Editing a minibinder against the Bacillales DNA repair protein RadC

RadC target: MKICIYVRYICLYLNTKNQVLHKQTIFIGSLNASIVHPREVFKEAFRRSAASIICIHNHPSGDPTPSREDIEVTKRLVECGRIIGIDILDHLIIGEKKFISLKEKGYL

Starting binder: DNLSAIEIDLYDLFLLLFYKVKDFRKNGKVTFGEDEEEEEEEDDEENFIIILAYLKRAASVIKGKPKLYKLFIKAYKKVENEQ

Co-folded model of the target and the binder:
Amino acid sequence: MKICIYVRYICLYLNTKNQVLHKQTIFIGSLNASIVHPREVFKEAFRRSAASIICIHNHPSGDPTPSREDIEVTKRLVECGRIIGIDILDHLIIGEKKFISLKEKGYL
Amino acid sequence: DNLSAIEIDLYDLFLLLFYKVKDFRKNGKVTFGEDEEEEEEEDDEENFIIILAYLKRAASVIKGKPKLYKLFIKAYKKVENEQ
Repeated sequence: MKICIYVRYICLYLNTKNQVLHKQTIFIGSLNASIVHPREVFKEAFRRSAASIICIHNHPSGDPTPSREDIEVTKRLVECGRIIGIDILDHLIIGEKKFISLKEKGYL
Repeated sequence: DNLSAIEIDLYDLFLLLFYKVKDFRKNGKVTFGEDEEEEEEEDDEENFIIILAYLKRAASVIKGKPKLYKLFIKAYKKVENEQ
């Protein structure tokens, strides 16, 4: 039973067949999703010629309930993706032995 | 001219894409920084076409959005002028 004390943001970059081309750690830090910048997420997508992205991060507390900042950054990523043509398929928040899909909760 | 967070984000993305187009015209490569692998260079022409496709999609989507269109043009001019 290990509890991660750091927030780790990971993006999966997918091709048009939904196969994972690349997994990239975007951020590792003590807190706060608001320092994930769309520029860094999409820069890797451009490099990998991605068609879509799945975002994943954990909450060290173990509670996967999205913060306001989690929702706000997700909306920014979704709108950028809509304009550029690289869809954000989901954002998963990982807690202790459970997770929340922001798509299933209606946030994207 | 107050820019929303999304508009600032998109401007940055437009710059990234236009810089890659400029780099390809100059060097024949599509690169993002100094830590990329050499073997990915074999697909540079295909990667360039994909970069253009991202730009074409963006231009099409923002056609009816004057503020975003202005930012797109601003990004293009900034990269072309190397200001």

None of these binders was made or tested, so the structures and binding effects are all computed predictions.

The first binder mutant, L10F/E46G/Y54R, seemed highly unfavorable to predicted binding. In the starting design, L10 lay against target C80 and I83, Y54 against target F46, I84 and I86, and E46 had no lasting contact. The mutant could not be placed reliably on RadC, leaving the responsible edit unclear.

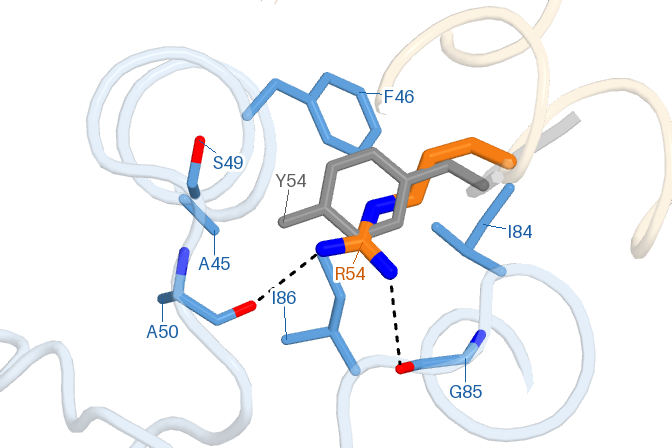
Binder edit Y54R near target F46, I84 and I86, with the old side chain gray, the new one orange and target residues blue. The close-ups each come from a single predicted structure, whose polar contacts are dashed; the text follows the consensus of the predictions, so the two can differ.

L13I/T31D/Y54R appeared beneficial to modelled binding and became the parent. I13 kept leucine's contacts with target R39, F42, F46, C80 and I84. R54 preserved tyrosine's packing and its hydrogen bond to the target A50 backbone, plausibly because arginine also pairs a nonpolar stem with a polar tip. D31 made no stable contact, while binder K65 gained a salt bridge to target E79. No single edit could be credited.

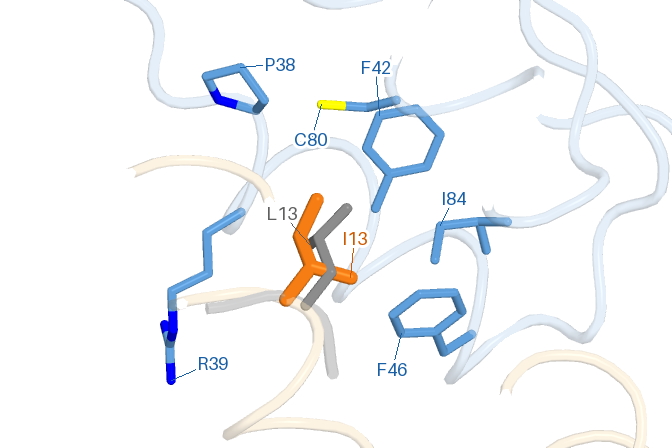
L13I among target F42, F46, C80 and I84.

I62E/K65E probably impaired binding severely, as the prediction gave no dependable complex. Binder I62 had rested on target I83, and K65 had paired with target E79. The glutamates presumably put charge against a hydrocarbon and turned an attraction into a repulsion.

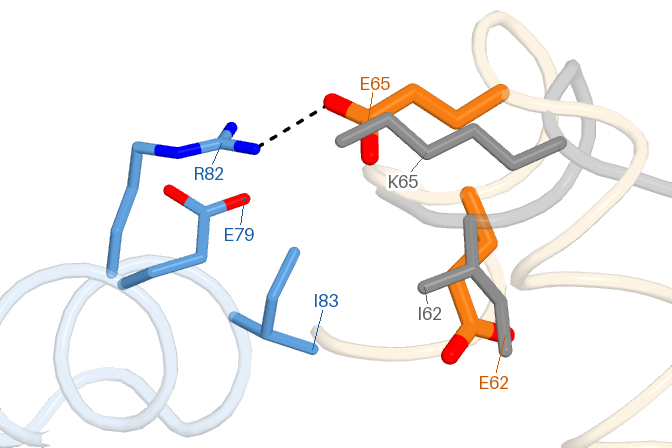
I62E and K65E beside target E79, R82 and I83.

Placed in the parent, I13V/E34D seemed unfavorable to predicted binding. Valine still reached target F42, F46 and I84 but lost R39 and C80. Binder D34 gained a salt bridge to target R47, apparently too little to offset the thinner packing.

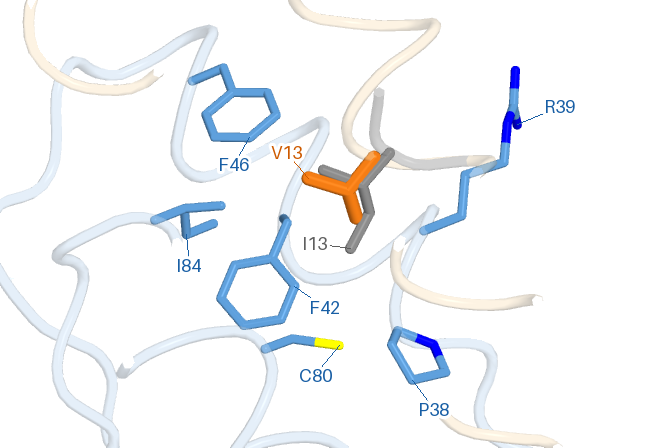
I13V among target R39, F42, F46, C80 and I84.

I6L/E34D appeared beneficial to computed binding, and both edits were kept. L6 touched target R76 and E79 as isoleucine had, and this time D34 found no steady partner. Binder R54 traded packing on target I84 for a hydrogen bond to its backbone, while binder R57 picked up that packing. The gain may have come from this subtle reseating.

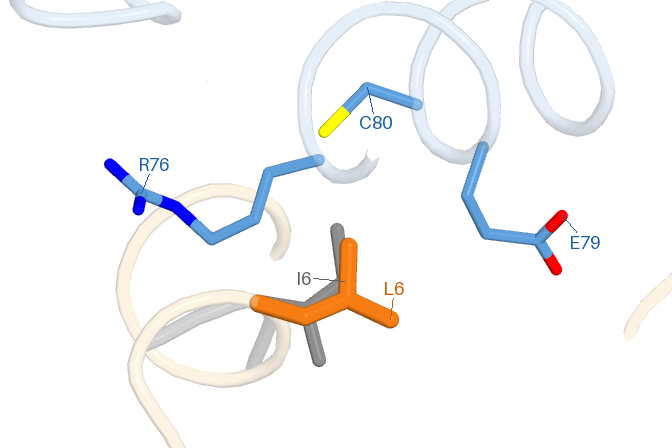
I6L beside target R76, E79 and C80.

D12S/L68N probably did major harm to predicted binding, and no reliable pose emerged. Binder D12 had lain against target R39, while L68 only grazed target I83. Removing an acid beside arginine may have mattered, or asparagine may have disturbed the binder's third helix.

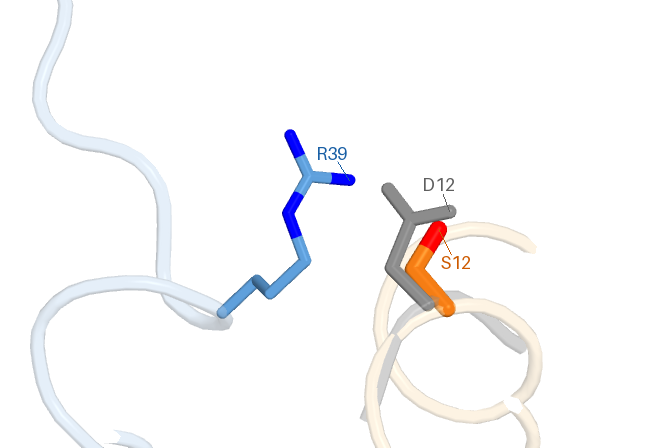
D12S beside target R39.

E37D/I62Q seemed strongly unfavorable to modelled binding, again leaving the placement uncertain. Binder E37 had no consistent target contact, so suspicion fell on the loss of I62 against target I83. Glutamine is neutral, which suggested that even an uncharged polar group suited this spot poorly.

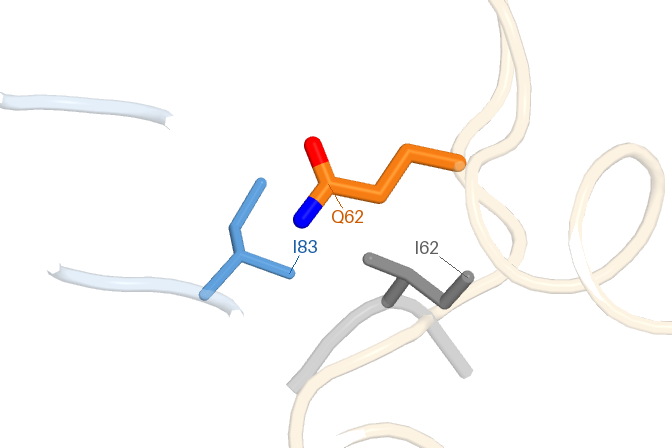
I62Q near target I83, with the mutant laid onto the parent's pose.

L17I/V61P appeared very detrimental to predicted binding, with no trustworthy complex. L17 had touched target F46, and V61 target I83. Proline lacks the backbone NH that a helix relies on, so distortion of the binder's second helix was a plausible cause, though L17I was not tried alone.

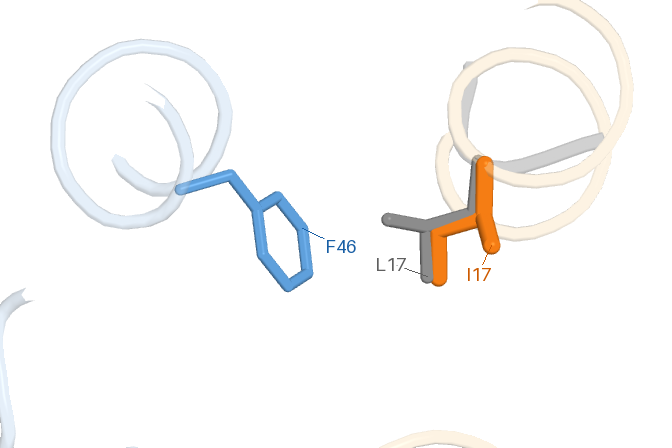
L17I beside target F46.

I13D/R54E probably impaired binding badly, since the model no longer settled on a pose. Binder I13 had sat among target F42, F46, C80 and I84, where a carboxylate would be costly to bury. R54 had hydrogen-bonded to the backbone of target A50, I84 and G85, and glutamate could not replace it as a donor.

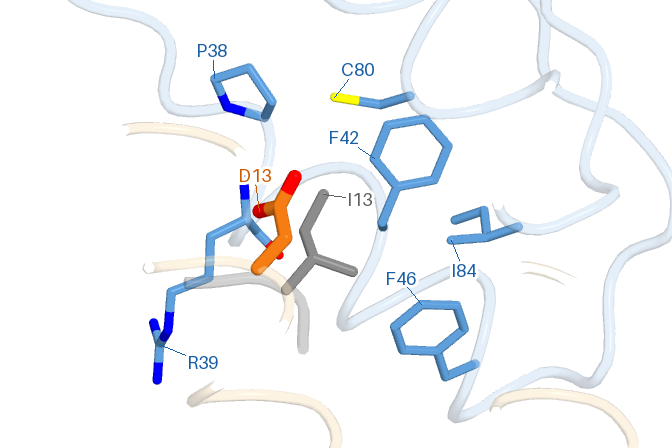
I13D among target F42, F46, C80 and I84, with the mutant laid onto the parent's pose.

In the parent, D9W/F32W seemed favorable to predicted binding, and the pair was carried forward. W9 gave up the salt bridge to target R76 but spread across target P38, R76, L77 and C80. In the binder's loop, W32 kept phenylalanine's packing on target K43, F46 and R47. Binder D12 also gained a salt bridge to target R39, and binder N47 gained hydrogen bonds to target S49 and the F46 backbone. Extra burial may have helped, but the two tryptophans' effects were not separated.

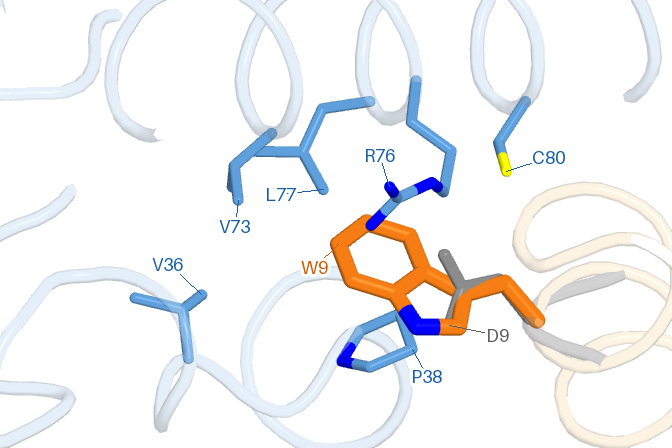
D9W near target P38, R76, L77 and C80.

A58L/L68A appeared highly detrimental to computed binding. A58 had fitted closely against target I83, with a hydrogen bond between their backbones, whereas leucine only brushed it. A68 lost its predecessor's marginal contact, and binder F14 and I62 also came away from target I83. The bulkier residue at 58 may have wedged the surfaces apart.

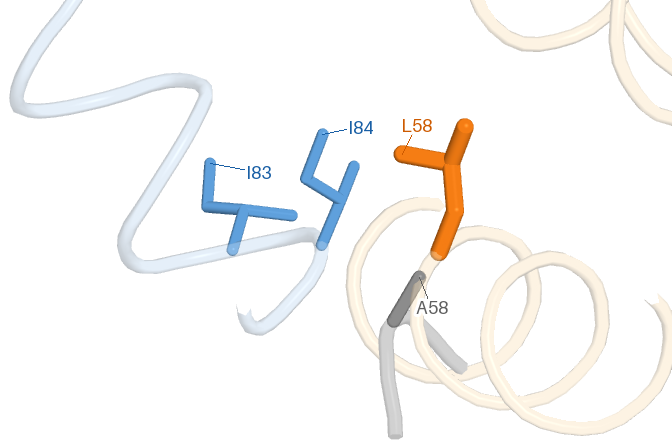
A58L beside target I83 and I84.

R54I/R57Q/L68K probably weakened modelled binding a great deal. I54 retained target F46 but lost I86 and the backbone hydrogen bonds to A50 and G85. Q57 lost the bond to the target R82 backbone, while K68 brought a charged side chain against target I83. The two arginines had likely helped anchor the binder's second helix.

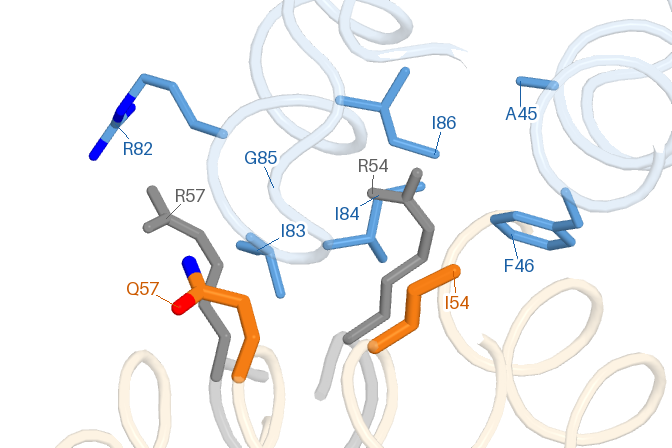
R54I and R57Q near target F46, R82, G85 and I86.

W9D/L17A seemed favorable to predicted binding and became the parent. D9 recovered its salt bridge to target R76, and A17 still touched target F46. Binder I13, F14 and I51 gained contacts with target P38, I84 and F46 respectively, although binder D12 lost its salt bridge. The smaller alanine perhaps let both helices settle closer, but the reversion may also have contributed.

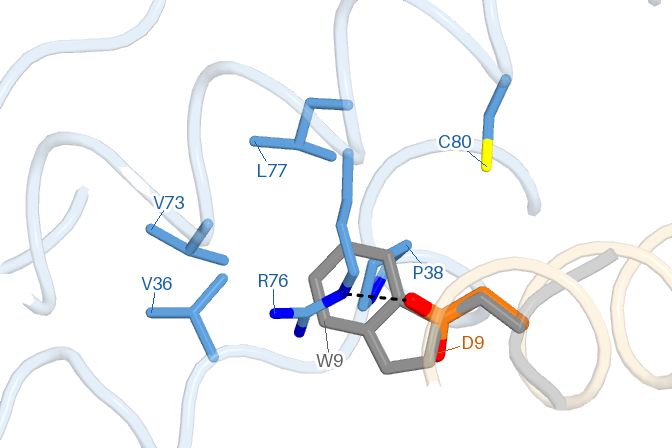
W9D near target P38, R76, L77 and C80.

L10F/D23S appeared sharply detrimental to modelled binding. F10 kept target C80 and I83 and added E79, while binder F14 lost target I84. Binder position 23 had no steady contact either way. These shifts hardly explained so large a drop, though a second poor result involving L10F suggested that the ring was too bulky.

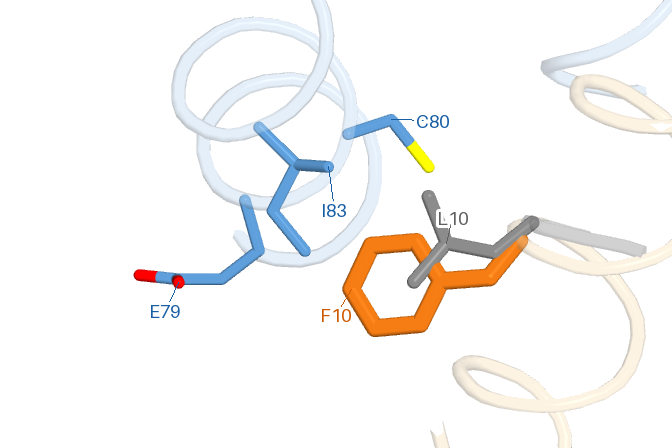
L10F beside target E79, C80 and I83.

A5W/V61I probably impaired predicted binding. W5 stayed on target R76 and I61 on target I83, and the binder's first helix even added contacts with target C80 and I84. The contacts did not account for the decline.

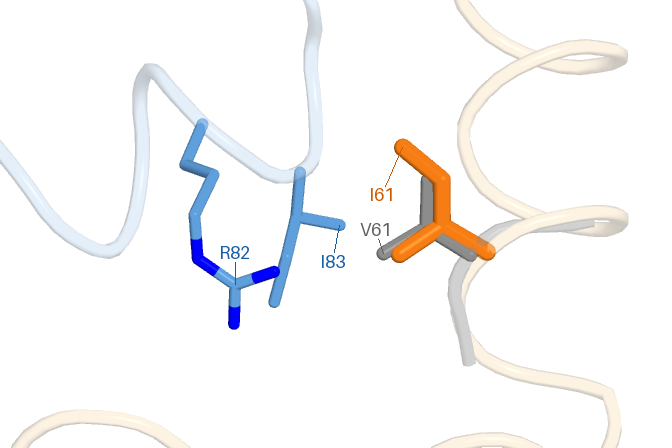
V61I beside target R82 and I83.

W32F/R57H seemed inconsequential for computed binding, so the parent was retained. F32 lost steady contact with target K43, F46 and R47. H57 kept the hydrogen bond to the target R82 backbone and added packing on target I84. Either both edits were tolerated or their effects cancelled.

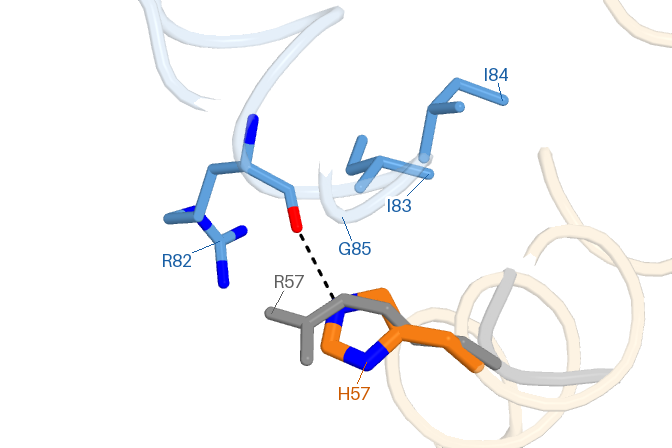
R57H near target R82, I84 and G85.

L6A/D9A appeared detrimental to predicted binding. A6 still touched target E79 and also met R76, while A9 kept target P38 but could not form the salt bridge to R76. That missing charge pair, with no broad packing like tryptophan's to replace it, was the likeliest cost.

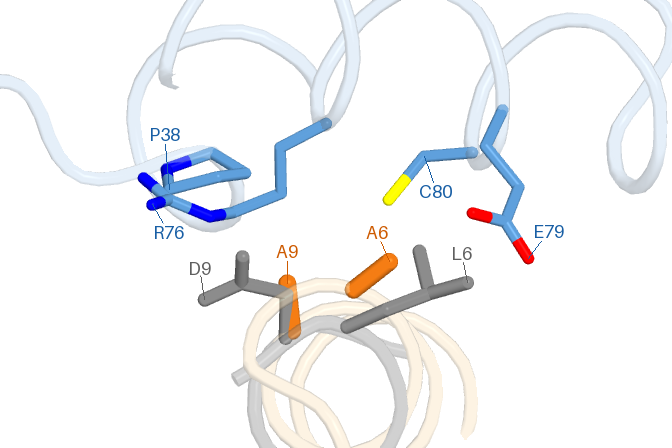
L6A and D9A near target P38, R76 and E79.

W32F/A58M probably impaired modelled binding severely, leaving no convincing pose. W32 had covered target K43, F46 and R47, and A58 had sat against target I83. Since W32F was tolerated alongside R57H, crowding by methionine was the stronger suspect, in line with the A58L mutant.

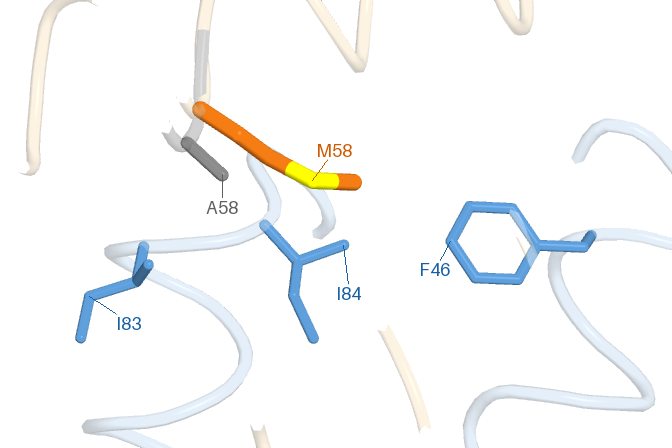
A58M near target F46, I83 and I84.

The best design was the parent produced by W9D/L17A. It carried I6L/L13I/L17A/T31D/F32W/E34D/Y54R relative to the start and was predicted to bind far better, with a confidently modelled interface.

Final binder: DNLSALEIDLYDIFLLAFYKVKDFRKNGKVDWGDDEEEEEEEDDEENFIIILARLKRAASVIKGKPKLYKLFIKAYKKVENEQ

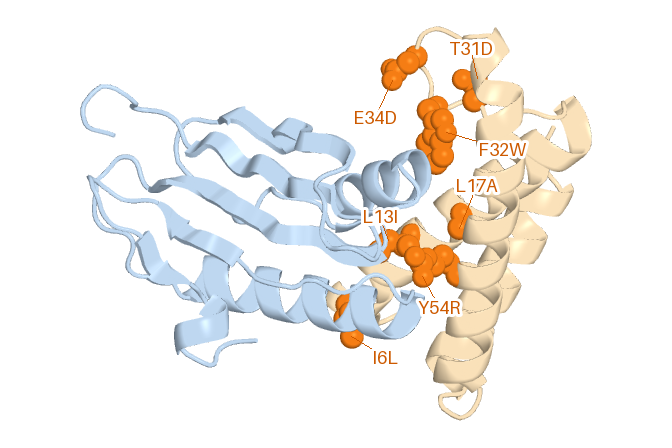
The final complex, with RadC pale blue, the binder pale orange and side chains that differ from the start as orange spheres.

Overall, the predictions favored two helices covering the hydrophobic patch at target F42, F46, C80, I83 and I84 with closely fitted side chains. On the binder, that meant leucine at 10, isoleucine at 13 and 62, valine at 61 and alanine at 17 and 58, with an aromatic residue at loop position 32. Around this patch, they favored a long hydrogen-bond donor at binder 54 and arginine or histidine at 57 to reach the target backbone. Binder 9 suited aspartate paired with target R76, or alternatively broad tryptophan packing, and binder D12 stayed beside target R39.

Because edits came in groups, the warnings remained inferences. The predictions went against polar residues at binder 13 or 62, shrinking 13, extra bulk at 10 or 58, proline at 61, and giving up the hydrogen bonds from 54 and 57.